Researcher: The target is a bacterial protein containing a polymerase beta nucleotidyltransferase domain. Its sequence is: MTLLQRLDRERVERREALRLEVRQQLRDVLRRLNPASEVVIFGSVAEPFHFTETSDIDLALAAEPAGLSIYQLTGLLAEEMGRPVDVILLSECRFRDRILEEGELWTLPR

The starting binder is a nanobody: QVQLQESGGGLVQAGGSLRLSCAVSGSFSSLDSMGWYRQAPGKQREFVASILDGGATVYRDSVKGRFTISRDNAKNTVYLQMNSLKPEDTAVYYCNAYVRLEGSIVKGYEYWGQGTQVTVSS

Folding the sequences together gives this model.
């Protein structure tokens, strides 16, 4: 096994381990905040083996979150997750179809 | 609606083999990637092996050469052949799949199985 093959394999493992950790954290935070019954995650957090230490978290909602503004939600998520979080409204986004096509749906318990 | 059912776990001596299966049932249009993760008591769930819809495979370093992931698209089933098992492989093994549901405009839904216990005795 070459050095390049070993470094690439270690990178893949680190990325997937981080992605799993971040997804678990994000799901727990979203369950506590309960901003909507459904959330679409997209970008590298939704793609196996591609989420890195410098990746942002991308979320989409169908409508304004319950009980707080989208700006308050974005700030709380960024603080809890320790990294930038982008939250968009699908109703206001011209890239809606692309996000839905590429995204992963999470259903949050009530 | 969509269910993932693991089977094939059990108790085995070190050096032995087991074959895990995970069948996906229910109403869905297609399966994307499928994979196996595991969780030992007191530890975080960790990646073991994945097979992408194009057939490419990815393995955790500690199982490479000992474990083989494969899928049967006609049966909507993913397999994990585990050879040369070690006590460190003891864990609950979970099947994971990304599923596109019929009529859904969203690409994927993540589903997990309930898990199957693998215990490797020394």
């Amino acid at each position: 096994m070459t050095l390049l093959q070993r470094l690439d394999r270690e990178r893949v493992e680190r990325r997937e381990a981080l992605r799993l950790e971040v997804r678990q954290q994000l799901r727990d935070v979203l369950r506590r905040l309960n901003p909507a019954s459904e959330v679409v995650i997209f970008g590298s957090v939704a793609e196996p083996f591609h989420f890195t230490e410098t990746s942002d978290i991308d979320l989409a909602l169908a409508a304004e979150p319950a009980g707080l503004s989208i700006y308050q939600l974005t700030g709380l998520l960024a603080e809890e997750m320790g990294r930038p979080v982008d939250v968009i409204l699908l109703s206001e986004c011209r890239f809606r179809d692309r996000i839905l096509e590429e995204g992963e749906l999470w259903t949050l318990p009530r | 609606q969509v269910q993932l059912q693991e089977s094939g776990g059990g108790l085995v001596q070190a050096g032995g083999s087991l074959r895990l299966s995970c069948a996906v049932s229910g109403s869905f249009s297609s399966l994307d990637s499928m994979g196996w993760y595991r969780q030992a008591p007191g530890k975080q769930r960790e990646f073991v092996a994945s097979i992408l819809d194009g057939g490419a495979t990815v393995y955790r370093d500690s199982v490479k050469g000992r474990f083989t992931i494969s899928r049967d698209n006609a049966k909507n089933t993913v397999y994990l052949q585990m050879n040369s098992l070690k006590p460190e492989d003891t864990a609950v093994y979970y099947c994971n799949a990304y599923v596109r549901l019929e009529g859904s405009i969203v690409k994927g839904y993540e589903y997990w199985g309930q898990g199957t216990q693998v215990t490797v005795s020394s």

Which part of the target are we looking at?

Modeller: A surface that includes a helix carrying Glu16, Leu20, Arg23 and Arg27, a loop with Pro48 and Phe49, and the stretch from Leu100 to Trp106, which ends in a strand. All structures and binding effects here are computed, and would need experiments to confirm them. The starting nanobody has no reliably predicted position on the target. Its residues are numbered sequentially, not by an antibody scheme, and each variant is compared with the best design so far, the reference.

Researcher: Does Val106His, in the CDR3 loop, give this binder better affinity than the starting design has?

Modeller: No, poorer predicted affinity. A small hydrophobic side chain becomes a more polar ring, but neither design is placed reliably enough for contacts to explain the loss.

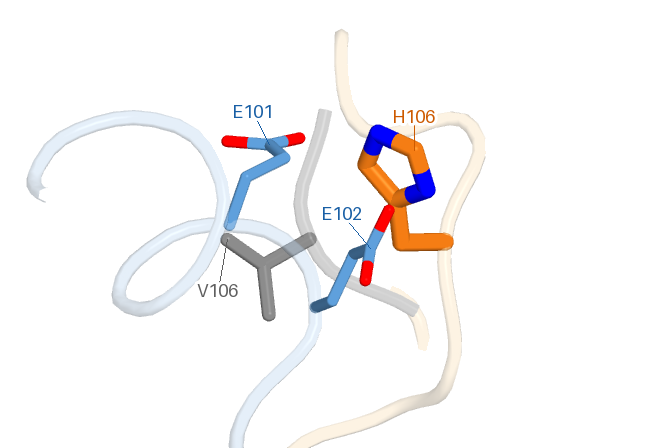
Val106His near target Glu101 and Glu102, with the old binder overlaid on the new pose, the old side chain gray, the new one orange and target residues blue. Here and below, any dashes link polar atoms that lie close in one sampled model; the text follows the consensus of the predictions, so the two can differ.

Researcher: How's binding affected by Ile105Val, next door?

Modeller: It isn't, really, in the prediction. The side chain loses one carbon, the binder's placement stays uncertain, and the starting design remains the reference.

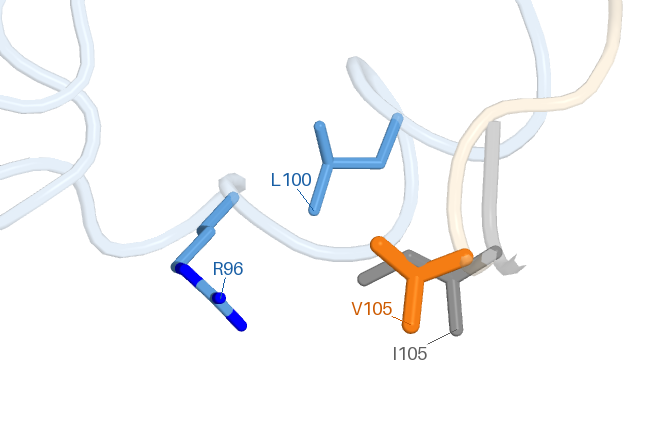
Ile105Val with target Arg96 and Leu100.

Researcher: Is binding worse or better with Leu31Ile in CDR1 and Gly108Arg in CDR3?

Modeller: Far better, as modelled, and this becomes the reference. The binder now has a defined pose. Its Arg108 hydrogen-bonds to the backbone of target Ala46 and pairs backbone to backbone with target Leu105, while its Ile31 makes no consistent contact. That suggests arginine anchors the loop, though this variant doesn't separate the two substitutions.

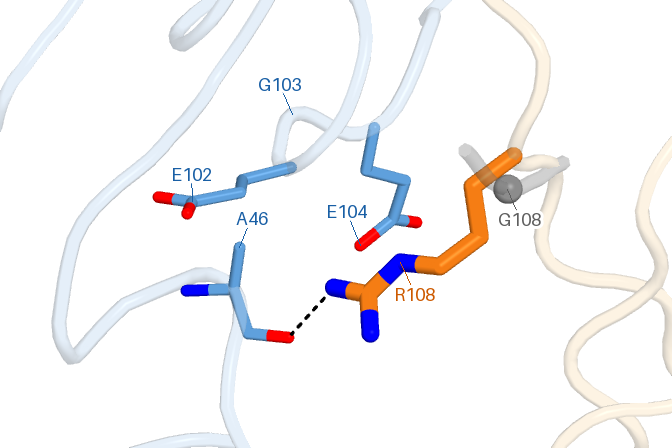
Gly108Arg with target Ala46, Glu102, Gly103 and Glu104.

Researcher: Does Asp53Asn in CDR2, with Gly103Asn and Tyr109His in CDR3, improve affinity?

Modeller: Yes, predicted affinity is better, and all three carry forward. Binder positions 53 and 103 have no steady contact before or after, and His109 rests on target Leu105 as the tyrosine did. The pose shifts: framework Tyr37 leaves target Glu16 and Leu20 for Gln24, which binder Arg45 also meets, despite nearing the like-charged target Arg31. No single substitution can take the credit.

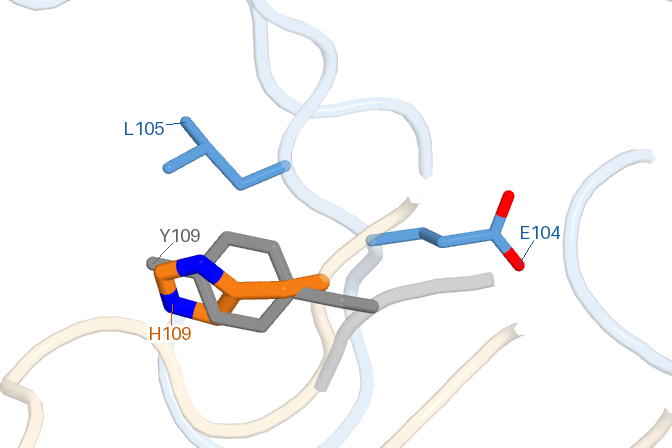
Tyr109His with target Glu104 and Leu105.

Researcher: How's binding affected by Lys107Arg in CDR3?

Modeller: Negatively, by the prediction, so lysine stays. Both residues bond to the backbone of target Leu100 and lie against Glu101. Arginine adds a salt bridge to that glutamate, and binder Glu110 gains one with target Arg23, but binder Tyr98 loses its hydrogen bonds to target Arg23 and Arg27. The added charge pairs may not repay the rearrangement.

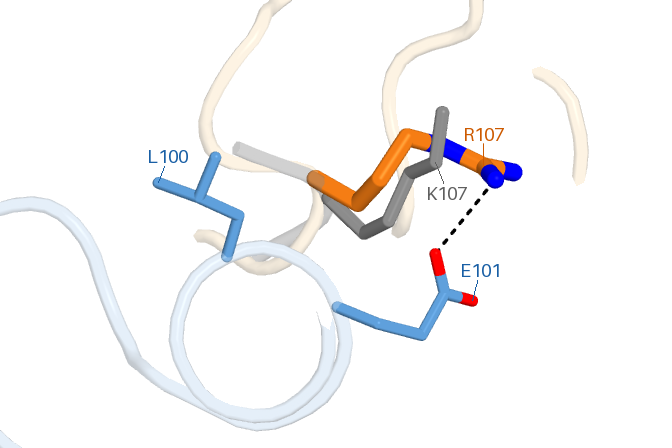
Lys107Arg with target Leu100 and Glu101.

Researcher: Is binding worse or better with Arg108Gly, which restores the original residue?

Modeller: Worse, as computed, so arginine stays. Glycine makes backbone bonds with target Gly103 and Leu105, but gives up the hydrogen bonds to target Ala46 and Glu102 and the salt bridge with Glu104. Binder Glu110 also loses its backbone bond to target Leu105. In this reference, the long cationic side chain appears to tie two target segments to the binder.

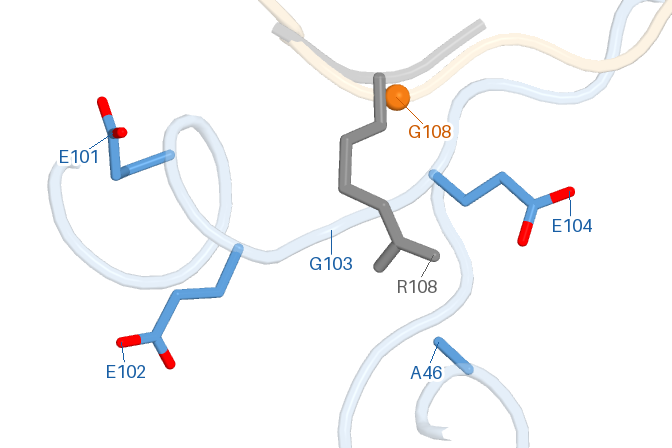
Arg108Gly with target Ala46 and Glu101 through Glu104.

Researcher: Does Tyr98Phe, near the start of CDR3, give better affinity than the reference has?

Modeller: No, far poorer predicted affinity. Binder Tyr98 hydrogen-bonds to target Arg23 and Arg27 and lies against Arg23 and Glu104. Without the hydroxyl, the ring sits on target Pro48 and the pose shifts, returning binder Tyr37 from target Gln24 to Glu16 and Leu20. A wholly nonpolar ring probably suits this charged patch badly.

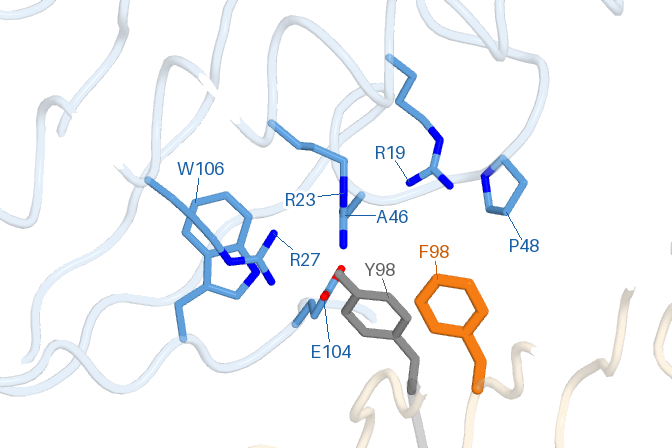
Tyr98Phe with target Arg23, Arg27, Pro48, Glu104 and their neighbours.

Researcher: And how's binding affected by Tyr98Gln?

Modeller: Positively, in the model, making this the reference. Gln98 only grazes target Arg23 and Glu104, so the tyrosine's hydrogen bonds aren't essential. Meanwhile binder Glu110 gains a salt bridge with target Arg23 and a hydrogen bond to Trp106. A smaller polar residue plausibly tolerates the surrounding charges, unlike phenylalanine, while leaving the glutamate room to engage.

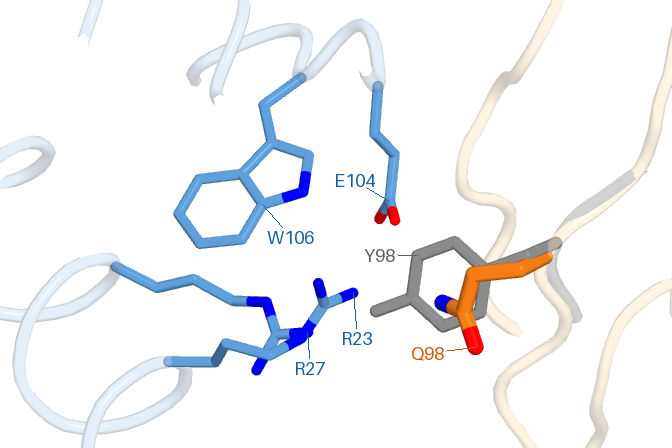
Tyr98Gln with target Arg23, Arg27, Glu104 and Trp106.

Researcher: Is binding worse or better with Ala56Gly in CDR2?

Modeller: Neither; predicted binding is unchanged, and alanine stays. Removing the methyl group loses the contact with target Phe49, which apparently contributes little.

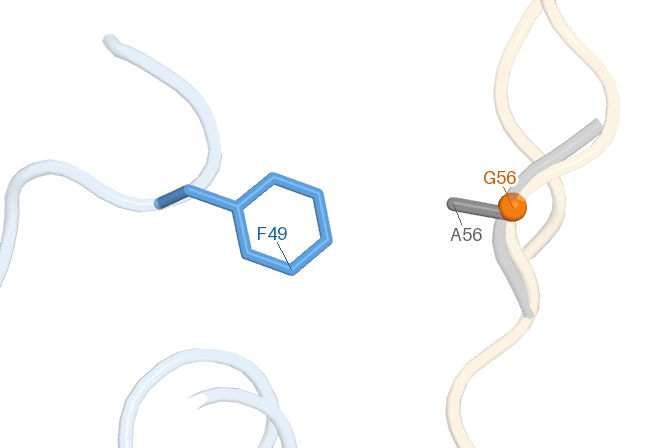
Ala56Gly with target Phe49.

Researcher: Does Lys107Ile give the binder better affinity?

Modeller: No, about equal affinity is expected, so it isn't kept. Isoleucine preserves the backbone bond with target Leu100 and the packing against Glu101, although binder Arg100 loses its salt bridge to that glutamate. Position 107 seems not to need a positive charge.

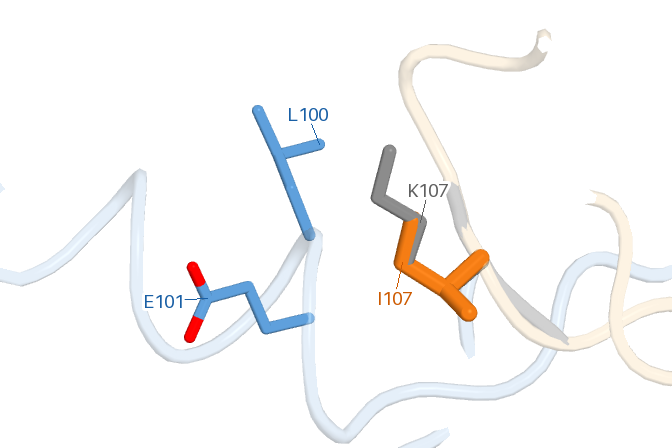
Lys107Ile with target Leu100 and Glu101.

Researcher: What does Val58Ile, in CDR2, do to binding?

Modeller: Very little, as predicted, and valine stays. It already lies against target Glu16 and Ala17, and isoleucine also reaches Glu13, Leu20 and Phe49. The wider contact brings no evident benefit.

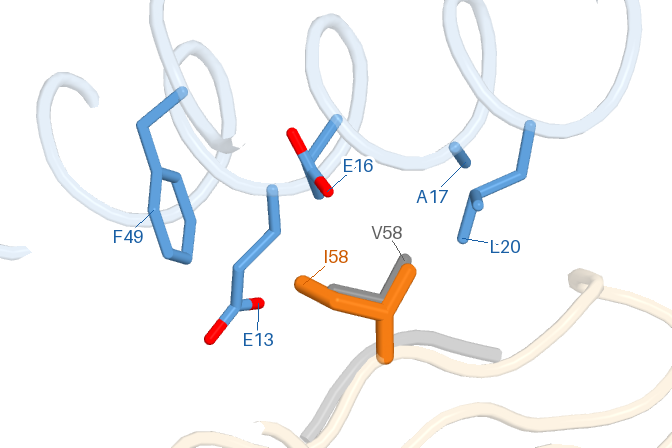
Val58Ile with target Glu13, Glu16, Ala17, Leu20 and Phe49.

Researcher: Is binding worse or better with Arg108Gly now that the reference carries Gln98?

Modeller: Neither; computed binding is about the same, and the reference stands. The arginine's bonds to target Ala46, Glu102 and Glu104 disappear again, while glycine pairs with the backbone of target Gly103 and Leu105. This time binder Val106 gains packing on target Glu104, and binder Lys107 on target Glu102, which may compensate. What a side chain is worth can depend on the rest of the design.

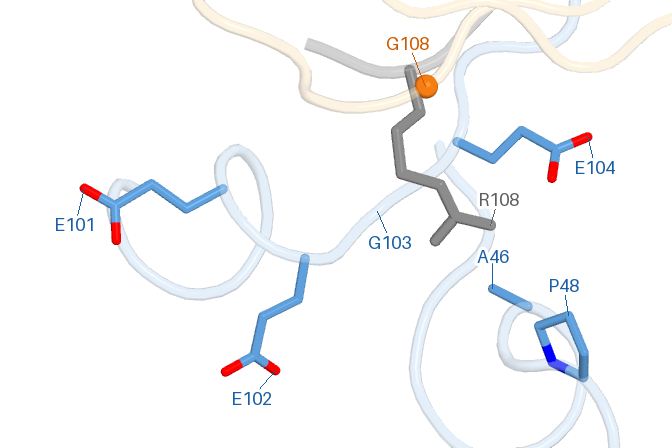
Arg108Gly with target Ala46, Pro48 and Glu101 through Glu104.

Researcher: Do Val58Thr and Tyr59Asp in CDR2, plus His109Lys in CDR3, improve affinity?

Modeller: No, modelled affinity is about equal, and none is kept. Thr58, shaped much like valine, still meets target Glu16 and Ala17 and adds Leu20. Binder position 59 only brushes target Ala17 either way, and Lys109 keeps the contact with target Leu105. Some contacts elsewhere go, including binder Phe47 against target Glu21, without apparent net cost.

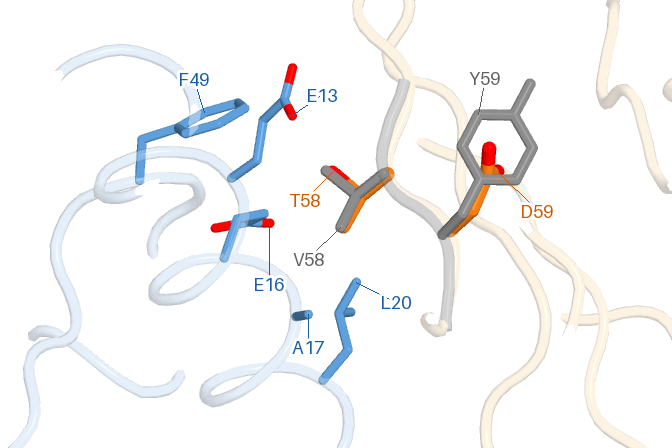
Val58Thr and Tyr59Asp with target Glu13, Glu16, Ala17, Leu20 and Phe49.

Researcher: How's binding affected by Leu52Arg and Ala56Val in CDR2, together with Glu110Met in CDR3?

Modeller: Negatively, according to the prediction, so the reference stands. Binder position 52 still lies on target Pro48 and Phe49, and position 56 on Phe49. Met110 packs against target Glu104 and Trp106 and bonds to the Leu105 backbone, but lacks the glutamate's salt bridges with target Arg23 and Arg27 and its hydrogen bond to Trp106. Losing that charge is a likely cause, despite a new salt bridge between binder Arg60 and target Glu21, but the other substitutions may contribute.

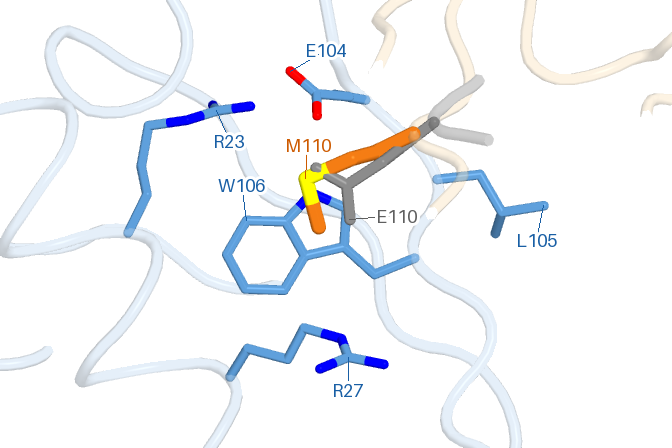
Glu110Met with target Arg23, Arg27, Glu104, Leu105 and Trp106.

Researcher: Is binding worse or better with Leu52Ser, Ile105Pro and Arg108Gly combined?

Modeller: Neither, as modelled, and they don't carry forward. Ser52 gives up packing on target Pro48 and hardly reaches Phe49, Pro105 only skims target Leu100 where isoleucine rested against it, and Gly108 again trades the arginine's contacts for backbone bonds with target Gly103 and Leu105. The contacts don't fully explain this tolerance, though backbone pairing may hold the loop in place.

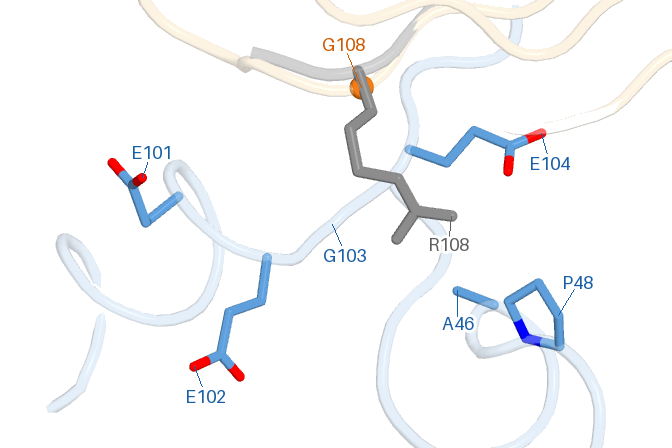
Arg108Gly beside target Ala46, Pro48 and Glu101 through Glu104.

Researcher: Do Leu52Thr, Ala56Glu and His109Gln give better affinity than the reference has?

Modeller: No, about equal predicted affinity, so they aren't kept. Thr52 loosens the contact with target Pro48 and Phe49, while Glu56 still meets target Phe49 and Gln109 still meets target Leu105. The carbon stems of these longer polar side chains may supply enough packing.

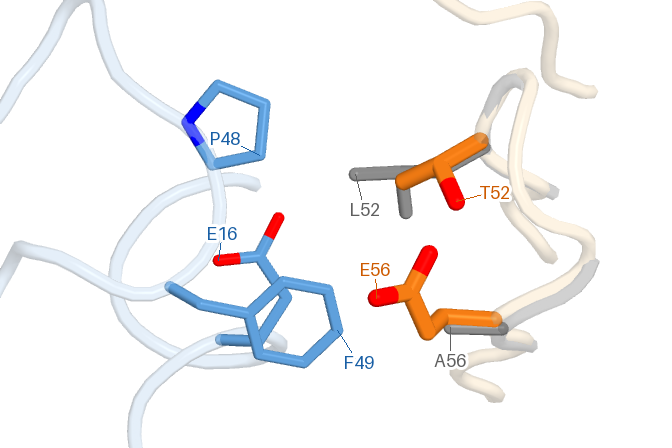
Leu52Thr and Ala56Glu with target Glu16, Pro48 and Phe49.

Researcher: Which design comes out best overall?

Modeller: The one carrying Leu31Ile, Asp53Asn, Tyr98Gln, Gly103Asn, Gly108Arg and Tyr109His. It is predicted to bind far better than the start, with a confidently modelled interface. Its sequence is: QVQLQESGGGLVQAGGSLRLSCAVSGSFSSIDSMGWYRQAPGKQREFVASILNGGATVYRDSVKGRFTISRDNAKNTVYLQMNSLKPEDTAVYYCNAQVRLENSIVKRHEYWGQGTQVTVSS

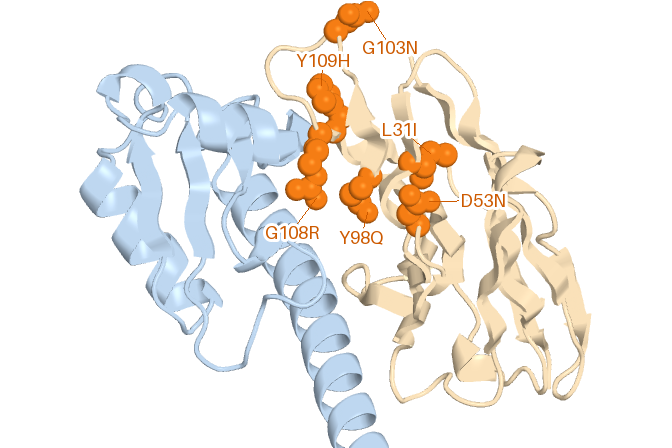
The whole final complex, with the target pale blue, the binder pale orange and the side chains that differ from the start as orange spheres.

Researcher: So what does this target want from a binder?

Modeller: The predictions favor a CDR3 that runs along target Leu100 to Trp106, with backbone hydrogen bonds from binder positions 107 and 108. Arginine at 108 adds bonds to target Ala46, Glu102 and Glu104, though glycine does about as well once the binder has Gln98. Binder Val106 supplies hydrophobic contact with target Val40 and Leu105. Facing target Arg23 and Arg27, the favored arrangement is a modest polar side chain at binder position 98 and, probably, a negative charge at 110.

Framework Tyr37, Arg45, Phe47 and Trp112 cover the target helix, though no variant tests them. Binder positions 52, 56, 58 and 109 accept several side chains, with no sign that extra bulk helps. The predictions argue against phenylalanine at 98, arginine at 107 and histidine at 106, each seen in only one background, and, more tentatively, against removing the charge at 110.